# Side-chain replacements in a minibinder against MobC

Target, the plasmid mobilization relaxosome protein MobC from Hyphomicrobiales: MPRPRKPDIAKHRVQADFSLEDFARLEQACAIFGLGKSDLLRRLVRASIDIGPALSVENGEALAATTRELRACGRNIAQIVKGINLGYAPQLADDKELFVATHRALSEVNALVHEMTAAYGARLRRAAGLKPLPETEAS

Starting binder, 70 residues: MIYLLKMLEISNKLSNKTMKILEMLDEPGVDEKEISDVVKELYEILDEEFEPIWKGFQKPFKKVVKKKKK

The two are predicted to dock like this:
Amino acid sequence: MPRPRKPDIAKHRVQADFSLEDFARLEQACAIFGLGKSDLLRRLVRASIDIGPALSVENGEALAATTRELRACGRNIAQIVKGINLGYAPQLADDKELFVATHRALSEVNALVHEMTAAYGARLRRAAGLKPLPETEAS
Amino acid sequence: MIYLLKMLEISNKLSNKTMKILEMLDEPGVDEKEISDVVKELYEILDEEFEPIWKGFQKPFKKVVKKKKK
Repeated sequence: MPRPRKPDIAKHRVQADFSLEDFARLEQACAIFGLGKSDLLRRLVRASIDIGPALSVENGEALAATTRELRACGRNIAQIVKGINLGYAPQLADDKELFVATHRALSEVNALVHEMTAAYGARLRRAAGLKPLPETEAS
Repeated sequence: MIYLLKMLEISNKLSNKTMKILEMLDEPGVDEKEISDVVKELYEILDEEFEPIWKGFQKPFKKVVKKKKK
């Protein structure tokens, strides 16, 4: 029957270089959560495995719907490119509404991905035993 | 989470190209070949980067196993 020589102390050291900007973010996070760098990093790594993927059924359905809109725009763009490659002289000004719709769909993807990323971050912080970020509770 | 971050990166690239096309369409005298080249670039990103990340989201991502047999 094995007997551990001592508590599970970090026996495997890792080294990571941070850009000046990322190091400042690490220090800010440590200050916000009241933790040392090693403890914060260990908690985040552990939590990232424990909470699994962030995608809920609702968020997945919303992303799929927005992606379908973007893919519909993409099929129309593909037809334009096919015509150009066949040597036709397309009137791209007549397709302006297509590119407006494409931009709108991409803005929706960006907004949704930002919201899902924020929700994942909140779940990660809870799983790591970290307090909520100070500004998320203003209202 | 990796798929969300990649989607954000790729969607930003797509948005930049789309905005450039819209700006060029509003400029007098812009060569339509120049606009066509940007439209081709937009499509390449859609087909080569966005479609694979979306399809990869639906594929068996839990089975990413590195070959370690040497």

The site is mostly helical, and the binder meets it with two helices. Helix 1 follows the target from about Leu92 to Tyr120, while helix 2 runs back from Leu92 toward Leu55. All structures and binding effects described here are computed, not measured.

Each design is compared with the template, the best binder up to that point. Replaced residues always belong to the binder, and the residues they contact belong to the target.

## 1. Ser11Asp and Asn12Phe

In helix 1, Ser11 hydrogen-bonds to target Asn110, which Asn12 only grazes. Predicted binding is greatly reduced, and no reliable pose emerges. A carboxylate may be costly to bury at position 11, though the bulky phenylalanine could also contribute.

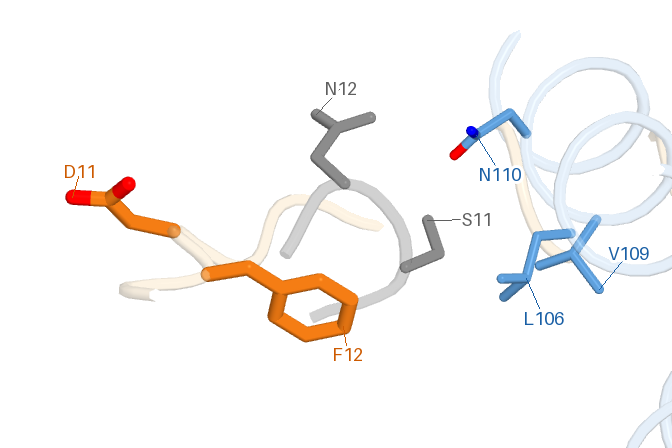
Ser11Asp and Asn12Phe, overlaid on the template's pose near target Leu106, Val109 and Asn110, with old side chains gray, new ones orange and target residues blue. These views use one predicted model apiece and draw its polar contacts as dashes; the discussion ignores those that don't recur across predictions.

## 2. Met1Tyr, Leu8Ala and Leu25Val

Terminal Met1 rests on target Thr117 and Tyr120. In helix 1, Leu8 contacts Val113 and His114, and Leu25 contacts Leu92 and Lys96. The result is a large reduction in predicted binding. The binder cannot be placed with confidence, plausibly because shortening both leucines removes nonpolar surface near either end of the helix.

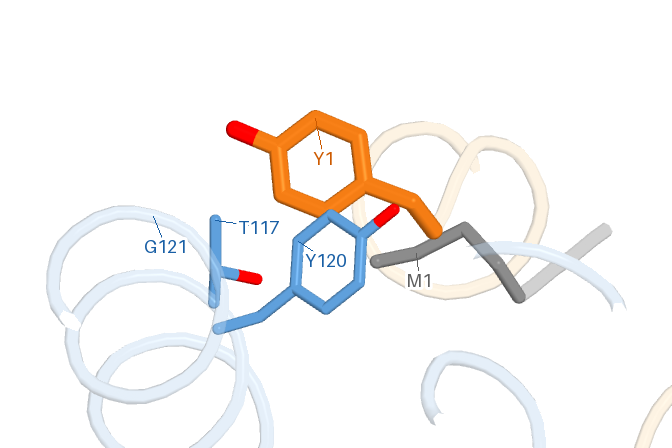
Met1Tyr beside target Thr117, Tyr120 and Gly121.

## 3. Leu14Ala, Leu25Lys and Lys40Val

Leu14 lies against target Leu106, and Leu25 against Leu92 and Lys96. Lys40, in helix 2, touches Val81 and Ile84 and hydrogen-bonds to Asn85. Predicted binding is essentially unchanged, so the template stays.

Ala14 still reaches Leu106, Lys25 meets Leu92 and Phe99, and Val40 keeps only Val81. Lysine's long aliphatic stem probably stands in for leucine, and the Asn85 bond appears dispensable.

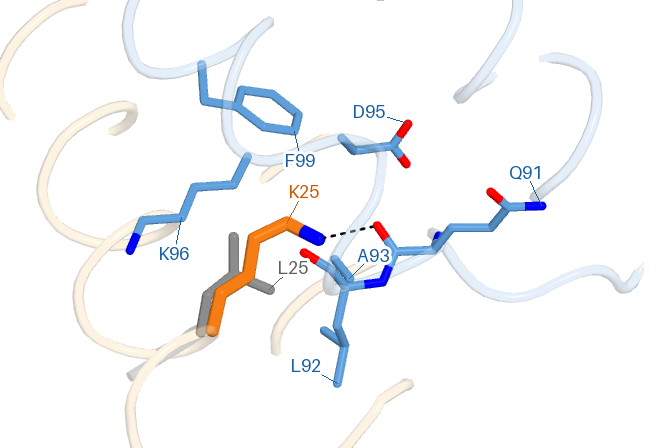
Leu25Lys among target Leu92, Lys96 and Phe99.

## 4. Met1Leu, Ile35Met and Trp54Gln

Met1 contacts target Thr117 and Tyr120. In helix 2, Ile35 touches Leu92, and Trp54 covers Leu63, Ala64 and Thr67. Together the replacements sharply reduce predicted binding.

Leu1 keeps only Tyr120, Gln54 keeps only Thr67, and Met35 has no stable partner. The pose shifts, and binder Ser11 loses its bond to Asn110. Thinner packing at both ends of helix 2 may be responsible.

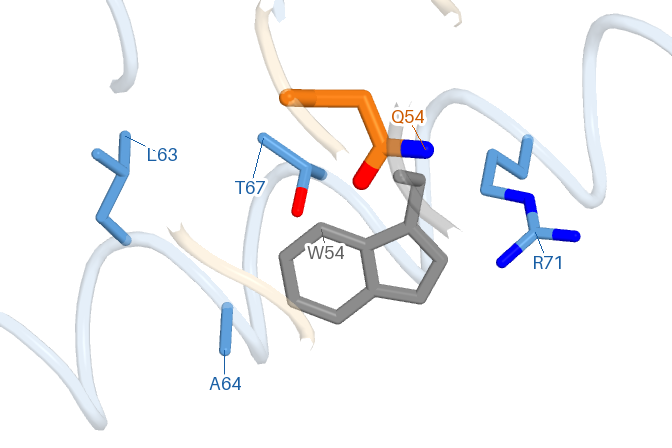
Trp54Gln facing target Leu63, Ala64, Thr67 and Arg71.

## 5. Tyr43Asn and Trp54Asn

Tyr43, midway along helix 2, lies across target Ile77, Ala78 and Val81, while Trp54 covers Leu63, Ala64 and Thr67. Predicted binding is severely reduced, leaving no dependable pose. Exchanging both rings for small amides probably strips too much hydrophobic surface, although their separate shares are unknown.

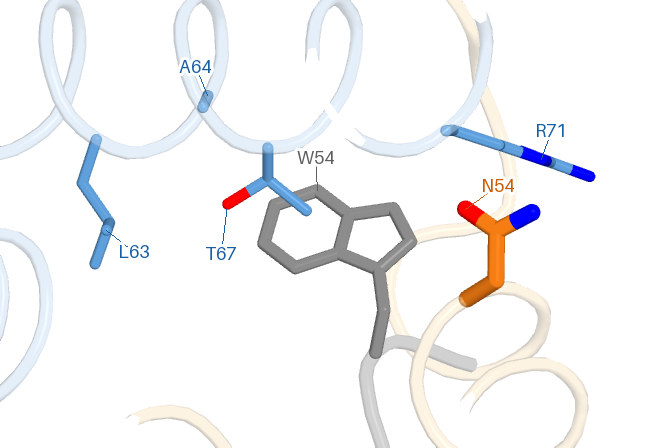
Trp54Asn near target Leu63, Ala64, Thr67 and Arg71.

## 6. Ser11Val and Val64Trp

Ser11 hydrogen-bonds to target Asn110, whereas Val64, late in helix 2, has no lasting partner. Predicted binding is improved, and this design becomes the template.

Val11 trades the hydrogen bond for packing against Leu106 and Asn110. Trp64 reaches Gly52, Pro53 and Ser56 in a target loop, where small residues and proline offer a good surface for a flat ring. Either new contact patch could account for the gain.

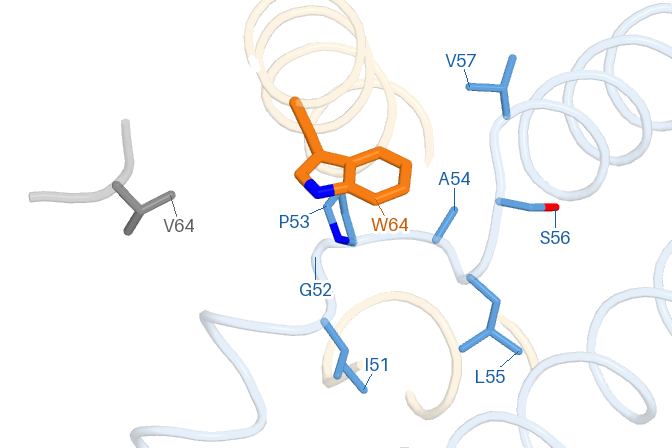
Val64Trp beside target Gly52, Pro53 and Ser56, with the old binder overlaid on the new pose.

## 7. Trp54Asn and Phe57Trp

In the new template, Trp54 contacts target Leu63, Ala64, Thr67 and Arg71, and Phe57, one turn on, contacts Pro53, Ala54 and Leu63. This pair leaves predicted binding about unchanged and is not kept.

Asn54 hydrogen-bonds to Thr67, while Trp57 spreads over Leu55, Gly60, Leu63 and Ala64. The new indole seems to cover part of the vacated surface, which may explain why Asn54 is tolerated here.

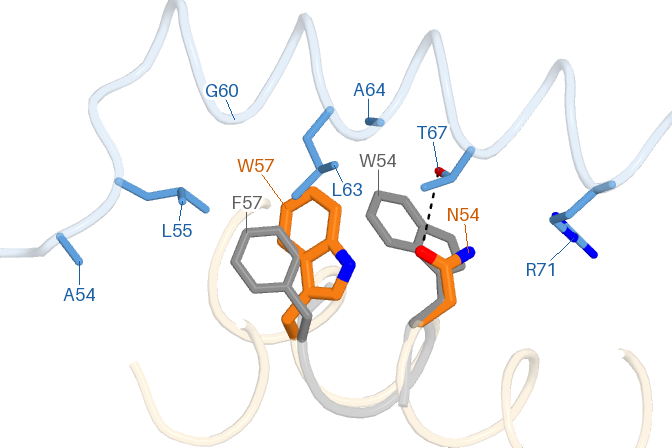
Phe57Trp and Trp54Asn along target Leu55, Gly60, Leu63, Ala64 and Thr67.

## 8. Thr18Ile and Leu22Ile

In helix 1, Thr18 sits against target Phe99, Thr102 and His103, and Leu22 against Phe99 and Val100. A large reduction in predicted binding follows.

Both isoleucines keep the same partners, so local contacts do not explain the result. In helix 2, binder Val39 loses Leu92 and Tyr43 loses Val81, hinting that the altered shapes disturb how the helices sit together.

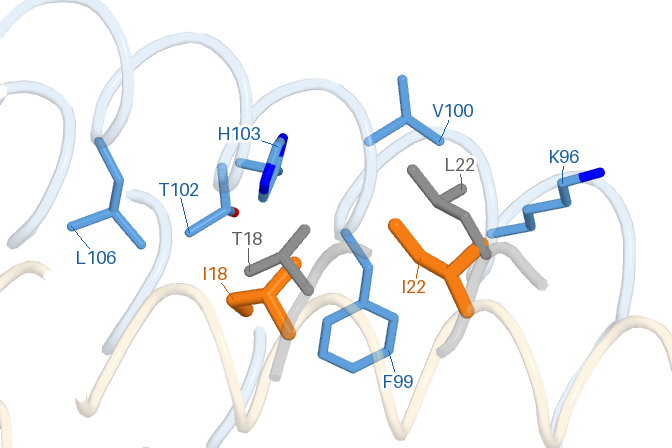
Thr18Ile and Leu22Ile against target Phe99, Val100, Thr102 and His103.

## 9. Glu32Val, Phe50Thr and Trp54Ser

Glu32, at the start of helix 2, touches target Pro90 and Leu92 and hydrogen-bonds to the Leu92 backbone. Phe50 contacts Thr67 and Leu70, and Trp54 spans Leu63 to Arg71. Predicted binding is strongly reduced.

Val32 and Ser54 only brush the target, Thr50 has no stable contact, and binder Ile35 and Val39 come away from Leu92. Losing the backbone bond and both rings at once probably loosens the whole helix.

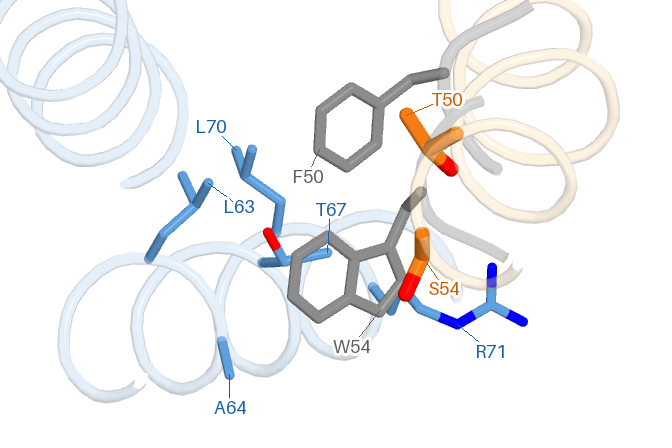
Trp54Ser and Phe50Thr opposite target Leu63, Ala64, Thr67, Leu70 and Arg71.

## 10. Met1Leu and Phe61His

Met1 touches target Tyr120, and Phe61, in helix 2, covers Pro53, Ala54, Val57 and Gly60. With these replacements, predicted binding is reduced.

Leu1 keeps Tyr120, but His61 contacts only Leu55, and binder Trp64 loses Pro53. The smaller, more polar imidazole is the likelier cause, since this patch is largely nonpolar.

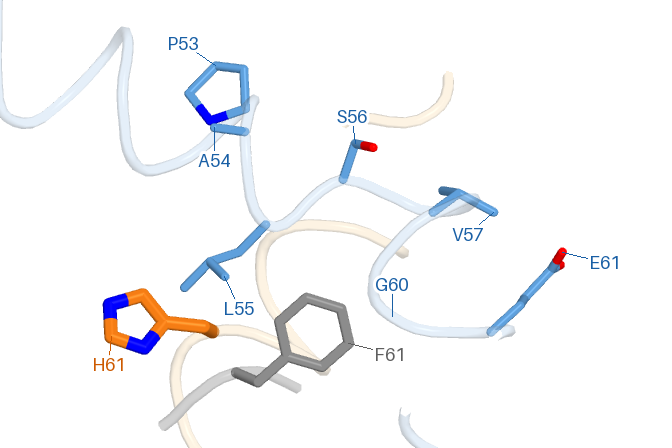
Phe61His near target Pro53, Ala54, Leu55, Val57 and Gly60.

## 11. Leu22Phe, Ser36Glu and Tyr43Trp

Leu22 contacts target Phe99 and Val100. In helix 2, Ser36 touches Ile84, and Tyr43 touches Ile77, Ala78 and Val81. Predicted binding is much reduced.

Phe22 loses Phe99, Glu36 adds Pro90, and Trp43 keeps the tyrosine's partners. Binder Val39 again parts from Leu92. Larger side chains may crowd this closely fitted region, but no single replacement can be blamed.

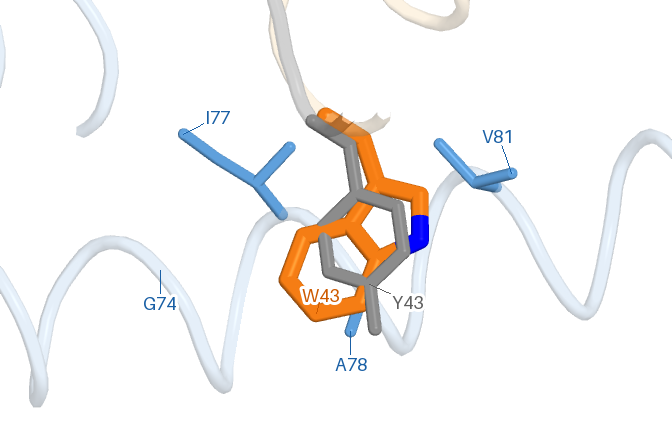
Tyr43Trp over target Gly74, Ile77, Ala78 and Val81.

## 12. Met1Ser, Leu5Ser and Trp54Asp

Met1 and Leu5, at the binder's N-terminal end, touch target Tyr120 and Thr117, respectively. Trp54 contacts Leu63, Ala64, Thr67 and Arg71. Predicted binding comes out essentially unchanged, and the template is retained.

Neither serine holds a contact, suggesting that these positions contribute little. Asp54 touches Thr67 and forms a salt bridge with Arg71, while binder Gln58 picks up Ala64. The charge pair may offset the missing ring.

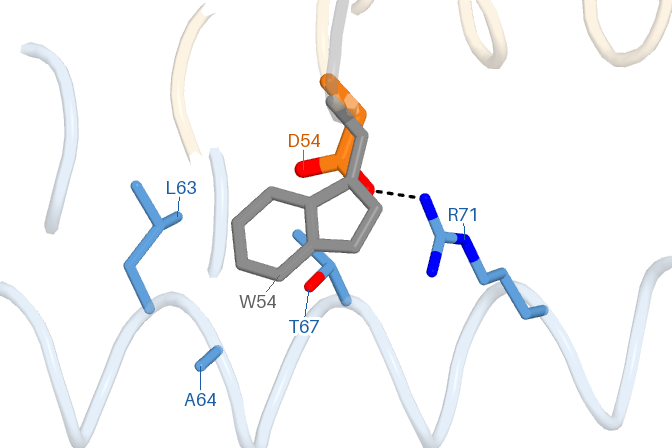
Trp54Asp beside target Leu63, Ala64, Thr67 and Arg71.

## 13. Leu8Gln, Glu32Tyr and Leu42Ile

Leu8 contacts target Asn110 and Val113. Glu32 touches Pro90 and Leu92 and bonds to the Leu92 backbone, and Leu42, in helix 2, meets Phe99. The combination greatly reduces predicted binding.

Gln8 keeps only Val113, Tyr32 keeps only Pro90, and Ile42 leaves Phe99 and just grazes Ile77. Binder Val39 also loses Leu92. A weaker hold around Leu92 and Phe99 is a plausible cause, as is added polarity at position 8.

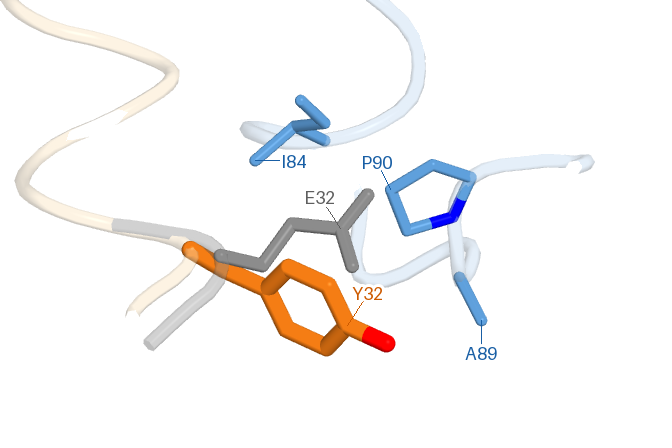
Glu32Tyr near target Ile84, Ala89 and Pro90, with the old binder overlaid on the new pose.

## 14. Ser15Met, Met19Ser and Phe57Trp

In helix 1, Ser15 only skims target His103 and Leu106, while Met19 rests on His103. Phe57 contacts Pro53, Ala54 and Leu63. Here predicted binding is improved, and the design takes over as the template.

Met15 extends across His103, Leu106, Ser107 and Asn110. Ser19 largely withdraws from His103, which gains a hydrogen bond from binder Thr18. Trp57 contacts Pro53, Gly60, Leu63 and Met116 and bonds to the Pro53 backbone, using an indole NH that phenylalanine lacks. Better filling at positions 15 and 57 probably helps, though neither is tested alone.

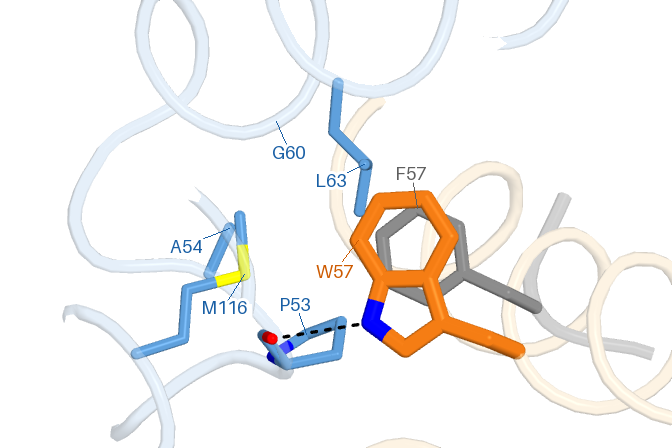
Phe57Trp among target Pro53, Ala54, Gly60, Leu63 and Met116.

## 15. Gly29Asn and Lys70Phe

Neither Gly29, in the loop between the helices, nor terminal Lys70 has a lasting target contact. Predicted binding is reduced.

The new residues also stay clear of the target, so direct contacts offer no explanation. Binder Trp57 loses its bond to Pro53, and Phe61 loses Ala54 and Glu61. The effect may be indirect, perhaps through a turn that prefers glycine.

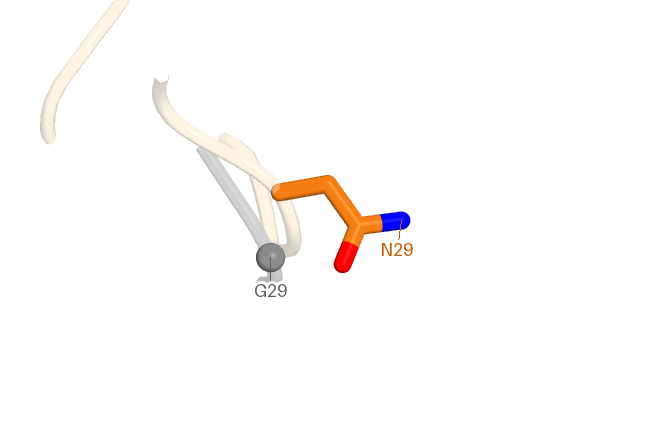
Gly29Asn, with no target residue close enough to be drawn.

## 16. Met7Ser, Leu22Met and Phe61Asp

Met7, in helix 1, touches target Val113, and Leu22 touches Phe99 and Val100. Phe61 covers Pro53, Ala54, Val57, Gly60 and Glu61. These replacements reduce predicted binding.

Ser7 scarcely reaches Val113, while Met22 keeps the leucine's partners and adds His103. Asp61 has no stable contact, and binder Trp57 loses its Pro53 bond. A carboxylate probably suits neither this nonpolar patch nor nearby target Glu61, echoing the loss seen with histidine.

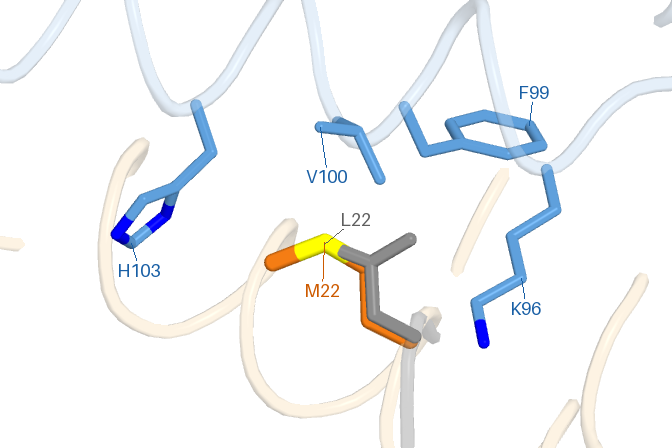
Leu22Met against target Lys96, Phe99, Val100 and His103.

## 17. Ile35Leu and Leu46Phe

In helix 2, Ile35 contacts target Leu92, and Leu46 lies just at the edge of Leu70, Gly74 and Ile77. Predicted binding is about unchanged, so neither replacement is adopted.

Leu35 keeps Leu92, and Phe46 settles against Leu70, Gly74 and Thr102. However, binder Met15 and Thr18 lose their packing and hydrogen bond, respectively, with His103. The gains and losses may cancel.

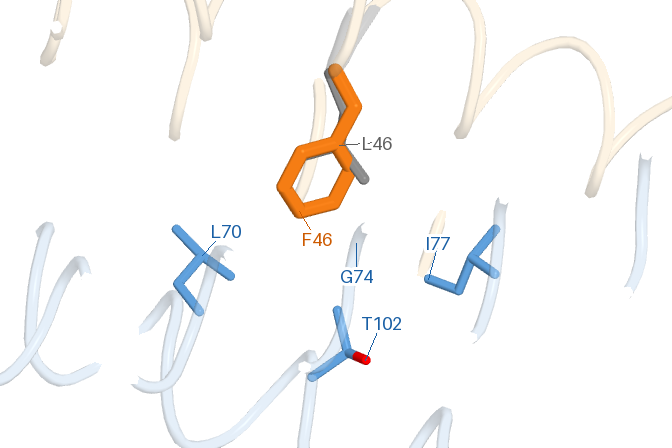
Leu46Phe among target Leu70, Gly74, Ile77 and Thr102.

## The final design and what MobC favors

Design 14 is the best overall, with a confidently modelled interface and improved predicted binding relative to the start. It carries Ser11Val, Ser15Met, Met19Ser, Phe57Trp and Val64Trp.

Final binder: MIYLLKMLEIVNKLMNKTSKILEMLDEPGVDEKEISDVVKELYEILDEEFEPIWKGWQKPFKKWVKKKKK

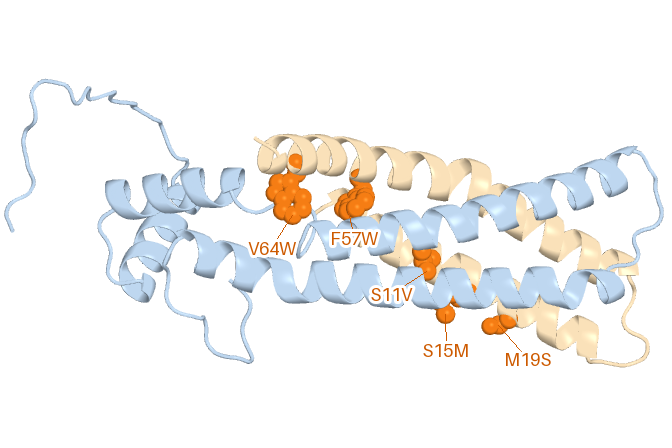
The final complex, with the target pale blue, the binder pale orange and side chains that differ from the start shown as orange spheres.

The predictions favor a long, mostly nonpolar interface, although every replacement was tested in combination, so individual preferences are inferred. On helix 2, they favor aromatic side chains at 57, 61 and 64 against the target's Gly52–Leu63 stretch, with tryptophan at 57 also able to bond to the backbone. On helix 1, they favor valine at 11 and methionine at 15 over target Leu106 and Asn110.

Around target Leu92 and Phe99, the predictions favor keeping binder Thr18, Leu22, Glu32 and Leu42, with Val39 still touching Leu92. Leu8, Tyr43 and Phe50 also appear worth keeping. Binder positions 1, 5, 14 and 40 tolerate smaller residues, and 25 accepts lysine. Trp54 seems replaceable when something compensates, such as a neighboring tryptophan or an aspartate paired with target Arg71.

The predictions disfavor aspartate at 11, polar residues at 61, extra bulk at 22 and 43 together, and removing several packing side chains without compensation. Even changes away from the interface can lower predicted binding.